# A helical minibinder against a bacterial rubrerythrin-domain protein

A tyrosine on the target's first helix offers a binder both an aromatic ring to lean against and a hydroxyl to hydrogen bond with. The target is a bacterial rubrerythrin diiron-binding domain-containing protein, and the binder has 82 residues and two helices.

Target sequence: MNLQKIYEYALQREQEGYQFFKTNADKATHAAAAGVFRKLADEELMHIKYIKNLIESLGDESGTSGALLEGDSWFEDRARKEFLNQTLIESMIPDVSVLRTAYLIEHDLFSFYEMAAAKSDGKAQTAFQQLAKWEQGHEAFFKELHDKVFEEYTQMPWGG

Starting binder: QNVSDEDFDDILEELILRQLRRWFRRLQYYRREFRRIDRRAPGRGDSRAARRLRFLQEQIARVMANIARILLSIASFLISSR

Modelled complex:
Amino acid sequence: MNLQKIYEYALQREQEGYQFFKTNADKATHAAAAGVFRKLADEELMHIKYIKNLIESLGDESGTSGALLEGDSWFEDRARKEFLNQTLIESMIPDVSVLRTAYLIEHDLFSFYEMAAAKSDGKAQTAFQQLAKWEQGHEAFFKELHDKVFEEYTQMPWGG
Amino acid sequence: QNVSDEDFDDILEELILRQLRRWFRRLQYYRREFRRIDRRAPGRGDSRAARRLRFLQEQIARVMANIARILLSIASFLISSR
């Protein structure tokens, strides 16, 4: 029951993340920017499916859903380097505020799953560790993209 | 020695409260940065400061929306826990 509540809370947060990326994909004026947000929306759908399978399997002592996906995220280091180029960075200057929010959302999900894993054991711990790993990859991508775009977006002429 | 549903409810509550503390710290940081830049921006002609202030206003609004969504989730779970 309470593990189900934790999974249901996580599912709600992932659904909100999906909607955020989908909305920004639809609003993006540059194809490269729309492509990045669309890829992230697709990744959030994978996380949603994974969590739904975890909820469905709570009554199953065998402990493994045959439908669980172990996603190979395109946010691995090689794929990240292929997407982080100067053309993308320049095209996303109008989206810098969205990129900051994306980074913060991914960091928040990572932090939630990391702590949930620390408080869990067995299959639940493994599930939270996998979710944390996926969100860490998303966080790393958005942090690097955000920092590069932000550096170009604004320079503070007044020092603090 | 039965691990109760209340034990897992306490864990979820702790996780959510840690989330809220992080978002509130972010809100406080952004508000301080906004005030710092706003005090130092001379007149209306500083387009770099204006862009930075708009960025911070957008972030403040989004952080506040996230806090509100988390608070609504807490209310929903408390009602459904009965």

That tyrosine is the target's Tyr9, and both binder helices reach it. Helix 1 also runs past the target's Phe112, Asp108 and Leu104, while helix 2 extends to the target's Ser97 and Tyr153. All structures and effects on binding here are computational predictions, not measurements. Mutations are always in the binder, and each variant is built on and compared with the current lead, initially the starting design.

## The surface around the target's Ser97

The model says Q59M strengthens the interface. The binder's Gln59 hydrogen bonds with the target's Ser97 and Thr101. Methionine gives up those bonds and lies against Ser97 and Arg100. Burying an amide costs it its bonds to water, so a flexible nonpolar chain may be the better bargain here. Q59M is carried forward.

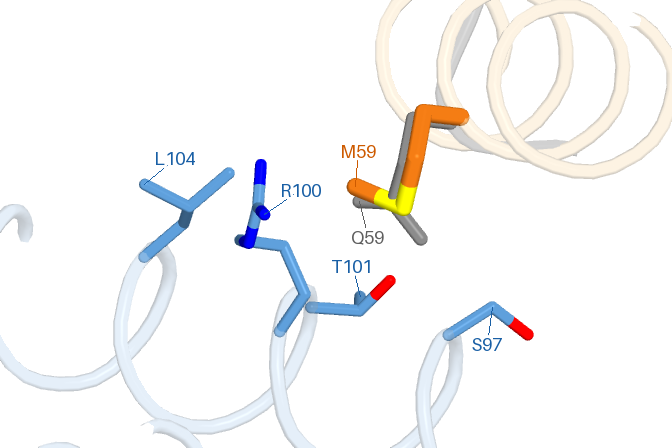
Q59M beside the target's Ser97, Arg100, Thr101 and Leu104, with the old side chain gray, the new one orange and target residues blue. Dashes in these pictures mark polar contacts in a single prediction; the text follows the consensus of the predictions, so the two can differ.

Next, F8M/F55H/E58Q versus the current lead: the variant is predicted to bind more weakly. The binder's Met8 loses the target's Leu3 and Ile6, His55 trades the target's Arg100 for Tyr153, and Gln58 keeps the hydrogen bond to the target's Ser97. Giving up two hydrophobic rings may be the cost, but the effects cannot be separated.

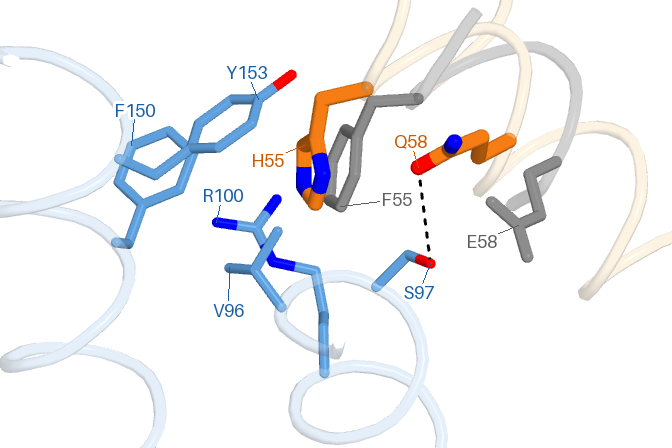
F55H/E58Q with the target's Val96, Ser97, Arg100, Phe150 and Tyr153.

## Both helices at the target's Tyr9

There is reason to expect that F8Q/L12E/Q19L makes binding far weaker. The model cannot place this binder reliably, so its contacts are unknown. In the current lead, Phe8 and Leu12 cover the target's Ile6, while Gln19 hydrogen bonds with the target's Tyr9 and Asp108. The mutations put polar groups at the hydrophobic positions and a hydrocarbon at the polar one, a plausible mismatch.

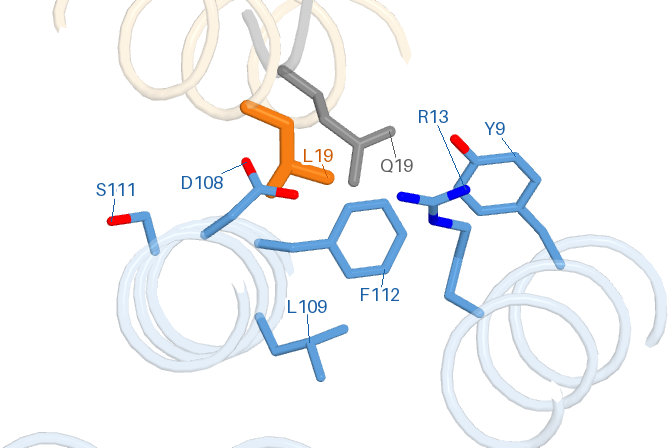
Q19L laid onto the earlier design's pose, near the target's Tyr9, Arg13, Asp108 and Phe112.

The L12F/S81L variant's predicted engagement with the target fades. The binder's Leu12 reaches the target's Lys5, Ile6, Tyr9 and Phe112, but Phe12 keeps only Tyr9, and neighboring helix 1 contacts slip. Leu81 settles against the target's Lys5. The ring may fit poorly in this setting, though neither mutation is isolated here.

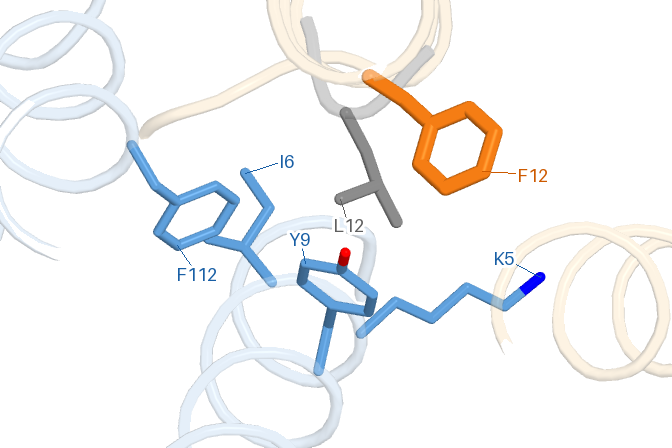
L12F with the target's Lys5, Ile6, Tyr9 and Phe112.

Three changes are made together, I16L/R51T/F77K, and the predicted outcome is a large decline. The binder adopts a different pose, with none of the new residues holding a consistent contact. Previously, its Ile16 and Phe77 lay against the target's Tyr9 and its Arg51 met the target's Tyr153. Disturbing both ends of the interface may explain the move.

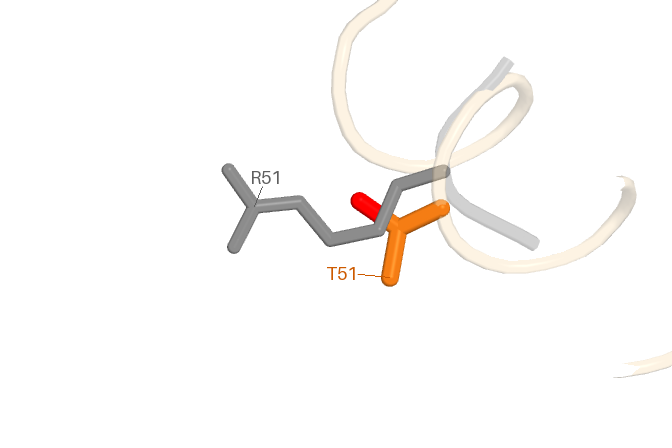
R51T with the old binder laid onto the new pose, where no target residue is close enough to draw.

## The two ends, near the target's His146 and Lys119

According to the model, R52I/F55Y strengthens the interface. The binder's Arg52 only grazes the target's Tyr153, whereas Ile52 rests against Thr154. Tyr55 keeps a ring against the target's Val96 and Phe150 and adds hydrogen bonds to Arg100 and His146. Tyrosine seems suited to a hydrophobic patch with a polar rim, although the pair shares the credit. Both mutations are kept.

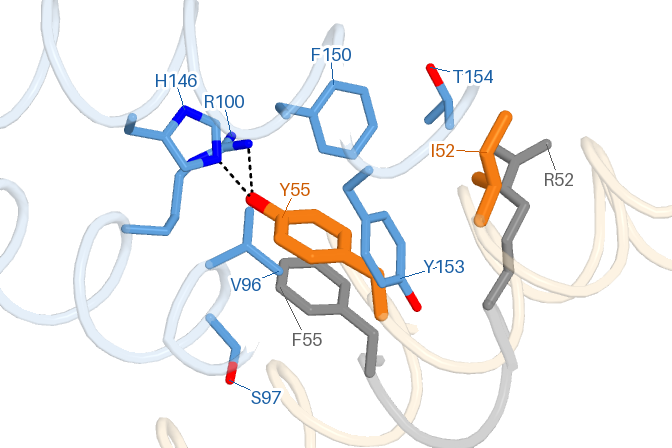
R52I/F55Y with the target's Val96, Arg100, His146, Phe150, Tyr153 and Thr154.

Against the current lead, V3K/F8W/I11L is predicted to bind more tightly. The binder's Val3 hardly reaches the target's Lys119, while Lys3 hydrogen bonds to its backbone. Trp8 and Leu11 keep their predecessors' partners, the target's Asn2, Leu3 and Ile6 for the first and Ile6 and Lys119 for the second. The larger ring may cover this patch better, but no mutation is isolated. All three join the current lead.

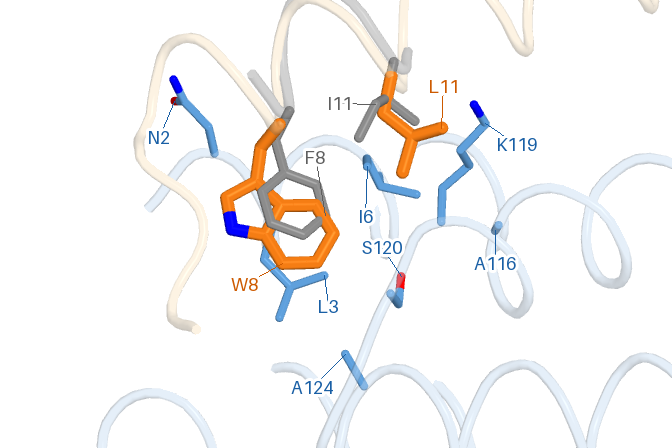
F8W/I11L with the target's Asn2, Leu3, Ile6 and Lys119.

## The edge beside the target's Lys5

S81L is expected to make binding neither stronger nor weaker. The binder's Ser81 has no lasting contact, and leucine reaches the target's Lys5. Touching a flexible lysine at the rim probably adds little. The current lead stays.

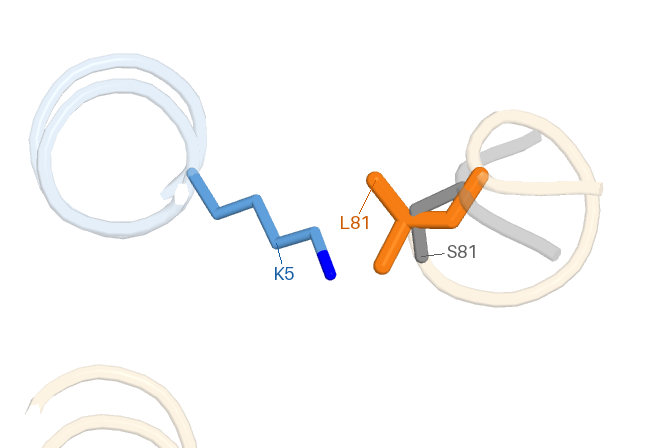
S81L beside the target's Lys5.

The L12F/F77M variant's engagement likely remains steady in the model, and it is not adopted. This time the binder's Phe12 retains the target's Lys5, Ile6 and Tyr9, so a ring can be accommodated there. Met77 preserves Phe77's contacts with the target's Lys5, Glu8 and Tyr9 and adds Gln12, while the binder's Ser73 loses hydrogen bonds.

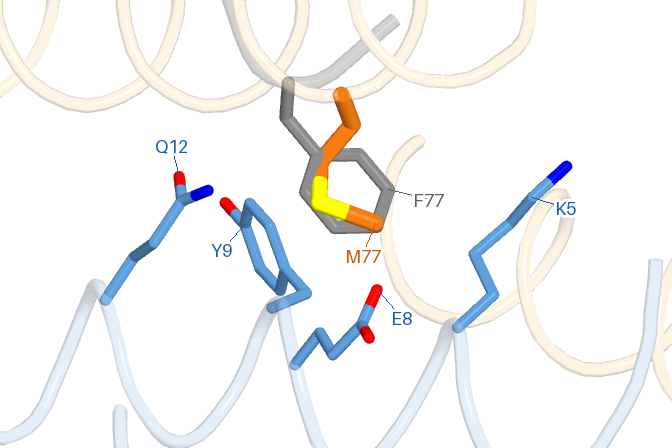
F77M with the target's Lys5, Glu8, Tyr9 and Gln12.

## Polar contacts and the binder's termini

A single change is made, R48N, with no change in predicted binding. The binder's Arg48 hydrogen bonds with the target's Thr154, whereas asparagine simply touches it. That bond appears dispensable, perhaps because water can replace it. The current lead keeps arginine.

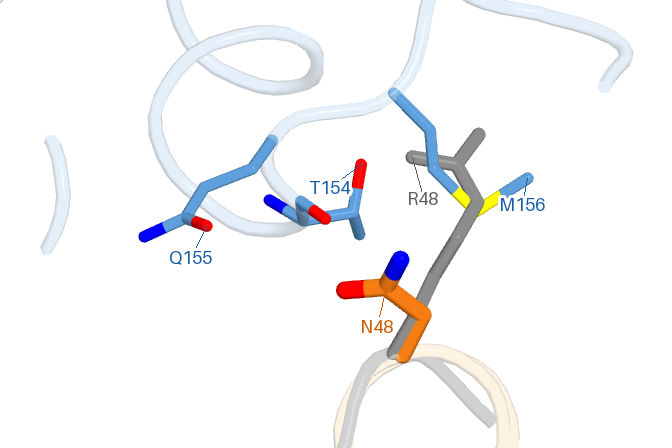
R48N with the target's Thr154, Gln155 and Met156.

The model says R22E/R54N leaves the interface about as strong, so the current lead stands. Glu22 loses the binder's salt bridge to the target's Asp108, but the binder's Arg26 takes up that role. Asn54 hydrogen bonds with the target's Tyr153 and touches Trp158, where Arg54 had only glancing contacts. These gains may offset the loss.

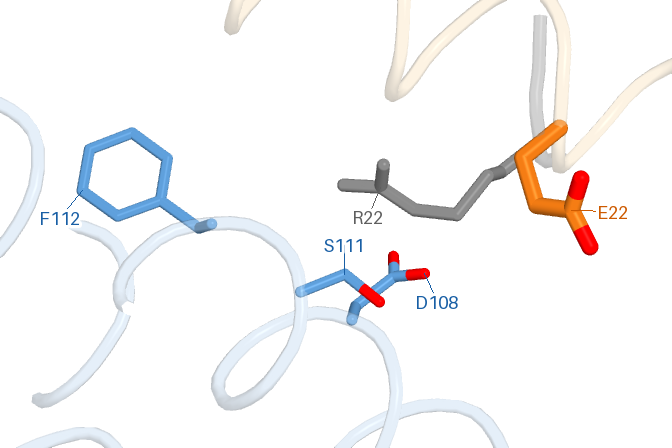
R22E with the target's Asp108, Ser111 and Phe112.

Now Q1G/F77L versus the current lead: they are predicted to bind about equally, and neither mutation is kept. The binder's Gly1 makes a backbone hydrogen bond to the target's Asp121, which Gln1 only brushes. Leu77 sits much more loosely against the target's Lys5 and Tyr9 than Phe77 does, suggesting that the ring is not essential.

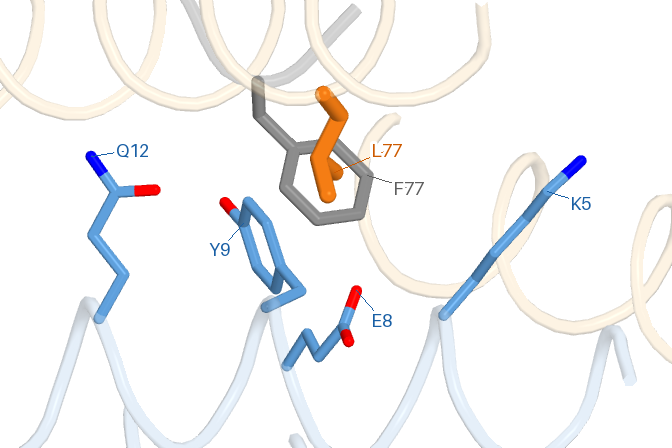
F77L with the target's Lys5, Glu8, Tyr9 and Gln12.

## The target's Asp108 and Tyr153

There is reason to expect that Q19M/F77E weakens binding. The binder's Met19 touches the target's Arg13, Asp108 and Phe112 but cannot reproduce glutamine's hydrogen bonds to Tyr9 and Asp108. Glu77 falls out of contact, possibly repelled by the target's Glu8. Either loss could be responsible, and the variant is set aside.

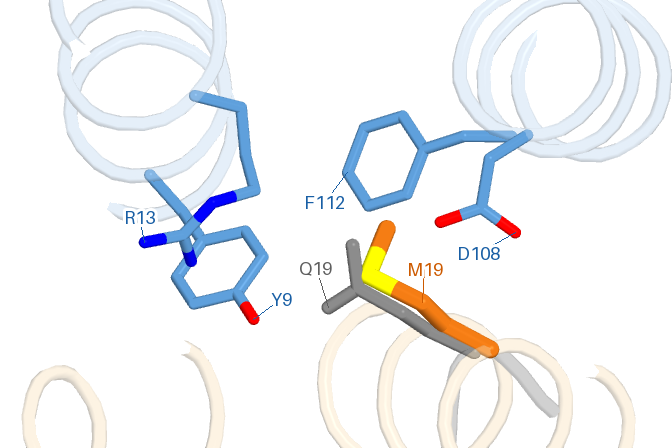
Q19M with the target's Tyr9, Arg13, Asp108 and Phe112.

With R22K/R51Y, modelled engagement likely fades. The binder's Lys22 exchanges the salt bridge to the target's Asp108 for a hydrogen bond to Ser111. Arg51 hydrogen bonds to the target's backbone at Tyr153, Thr154 and Met156, whereas Tyr51 turns toward Ile93, Val96 and Phe150. Since an earlier variant tolerates losing Arg22, the backbone network is the likelier loss, though this is unproven.

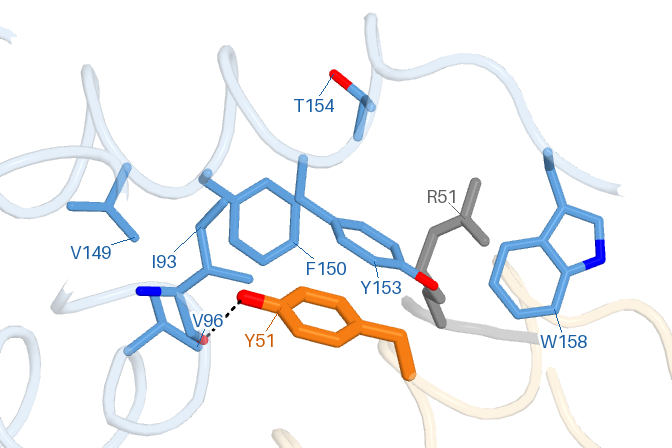
R51Y with the target's Ile93, Val96, Phe150, Tyr153 and Thr154.

The binder next receives Q1N/R51N/V63Y, and the predicted outcome is a steep decline. Its Asn1 loses a faint contact with the target's Asp121, and the shorter Asn51 holds the target's Tyr153 but not Thr154 or Met156. Tyr63 presses against the target's Leu104, which valine only skims, and the binder's Gln19 loses the target's Asp108. Lost reach and added bulk could both contribute.

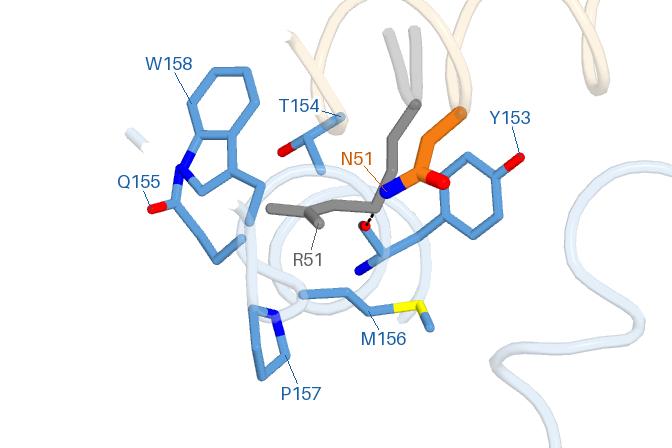
R51N with the target's Tyr153, Thr154, Met156 and Trp158.

## Nonpolar contacts near the target's Ile6 and Arg100

The model says L12N greatly weakens the interface. The binder's Leu12 nestles among the target's Lys5, Ile6 and Tyr9, while asparagine scarcely reaches Tyr9. The binder's Lys3 and Asp5 lose their contacts too. Asparagine is near leucine in size but polar, so hydrophobic character appears to be what this position needs.

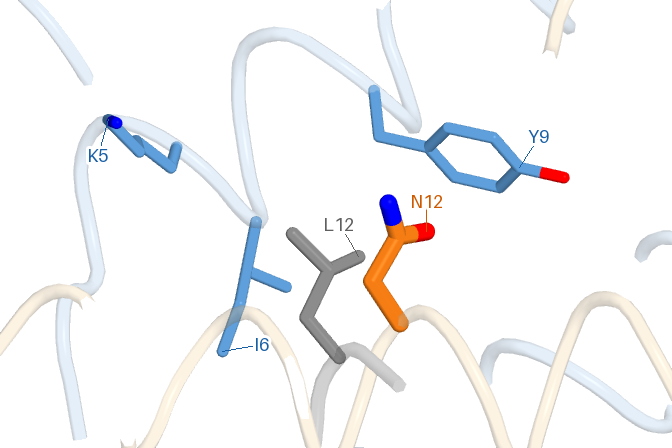
L12N with the target's Lys5, Ile6 and Tyr9.

Set against the current lead, M59F is predicted to bind more weakly. The binder's Phe59 keeps the target's Arg100 and reaches Thr101 and Leu104, but leaves Ser97. The binder's Glu58 and Arg62 also stop resting against that serine. A rigid ring may hold helix 2 away where methionine can bend to fit, so methionine stays.

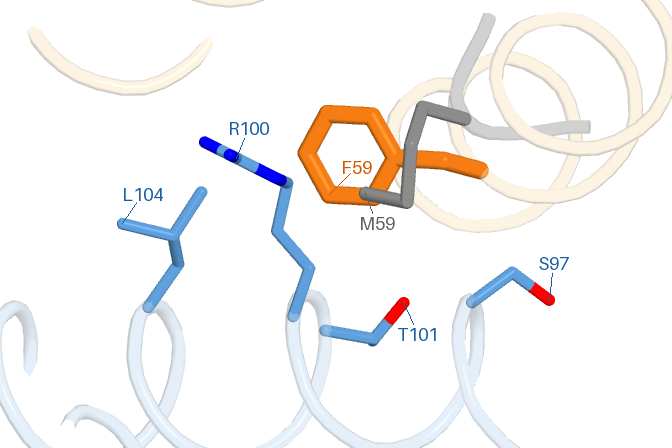
M59F with the target's Ser97, Arg100, Thr101 and Leu104.

## What this target wants from a binder

The best design overall carries V3K/F8W/I11L/R52I/F55Y/Q59M. It has a confidently modelled interface and is predicted to bind far better than the starting design.

Final binder: QNKSDEDWDDLLEELILRQLRRWFRRLQYYRREFRRIDRRAPGRGDSRAARILRYLQEMIARVMANIARILLSIASFLISSR

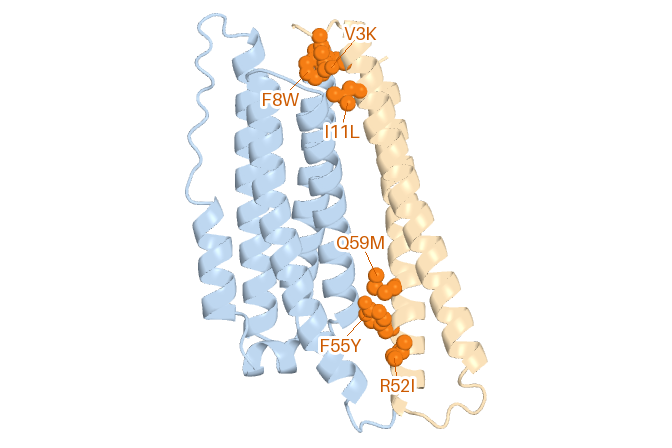
The final complex, with the target pale blue, the binder pale orange and side chains that differ from the start as orange spheres.

On helix 1, the predictions favor hydrophobic cover for the target's Ile6 and Tyr9, with an aromatic at binder position 8 and leucine at 11 and 12. On helix 2, they favor a flexible nonpolar chain at 59, against the target's Ser97 and Arg100. Single mutations make the evidence clearest at 12 and 59.

Evidence from combined mutations favors Tyr55 beside the target's Phe150 and His146, along with the binder's Ile52 and Lys3. It also supports keeping the binder's Gln19 to bridge the target's Tyr9 and Asp108, and its Arg51 to reach the target's backbone around Tyr153. Binder positions 48 and 81 appear forgiving, as does 77 among the nonpolar residues tried.

The predictions argue against a polar residue at binder position 12 and a phenylalanine at 59. Less certainly, they discourage a charge at 77, a nonpolar residue at 19, and replacing the arginine at 51.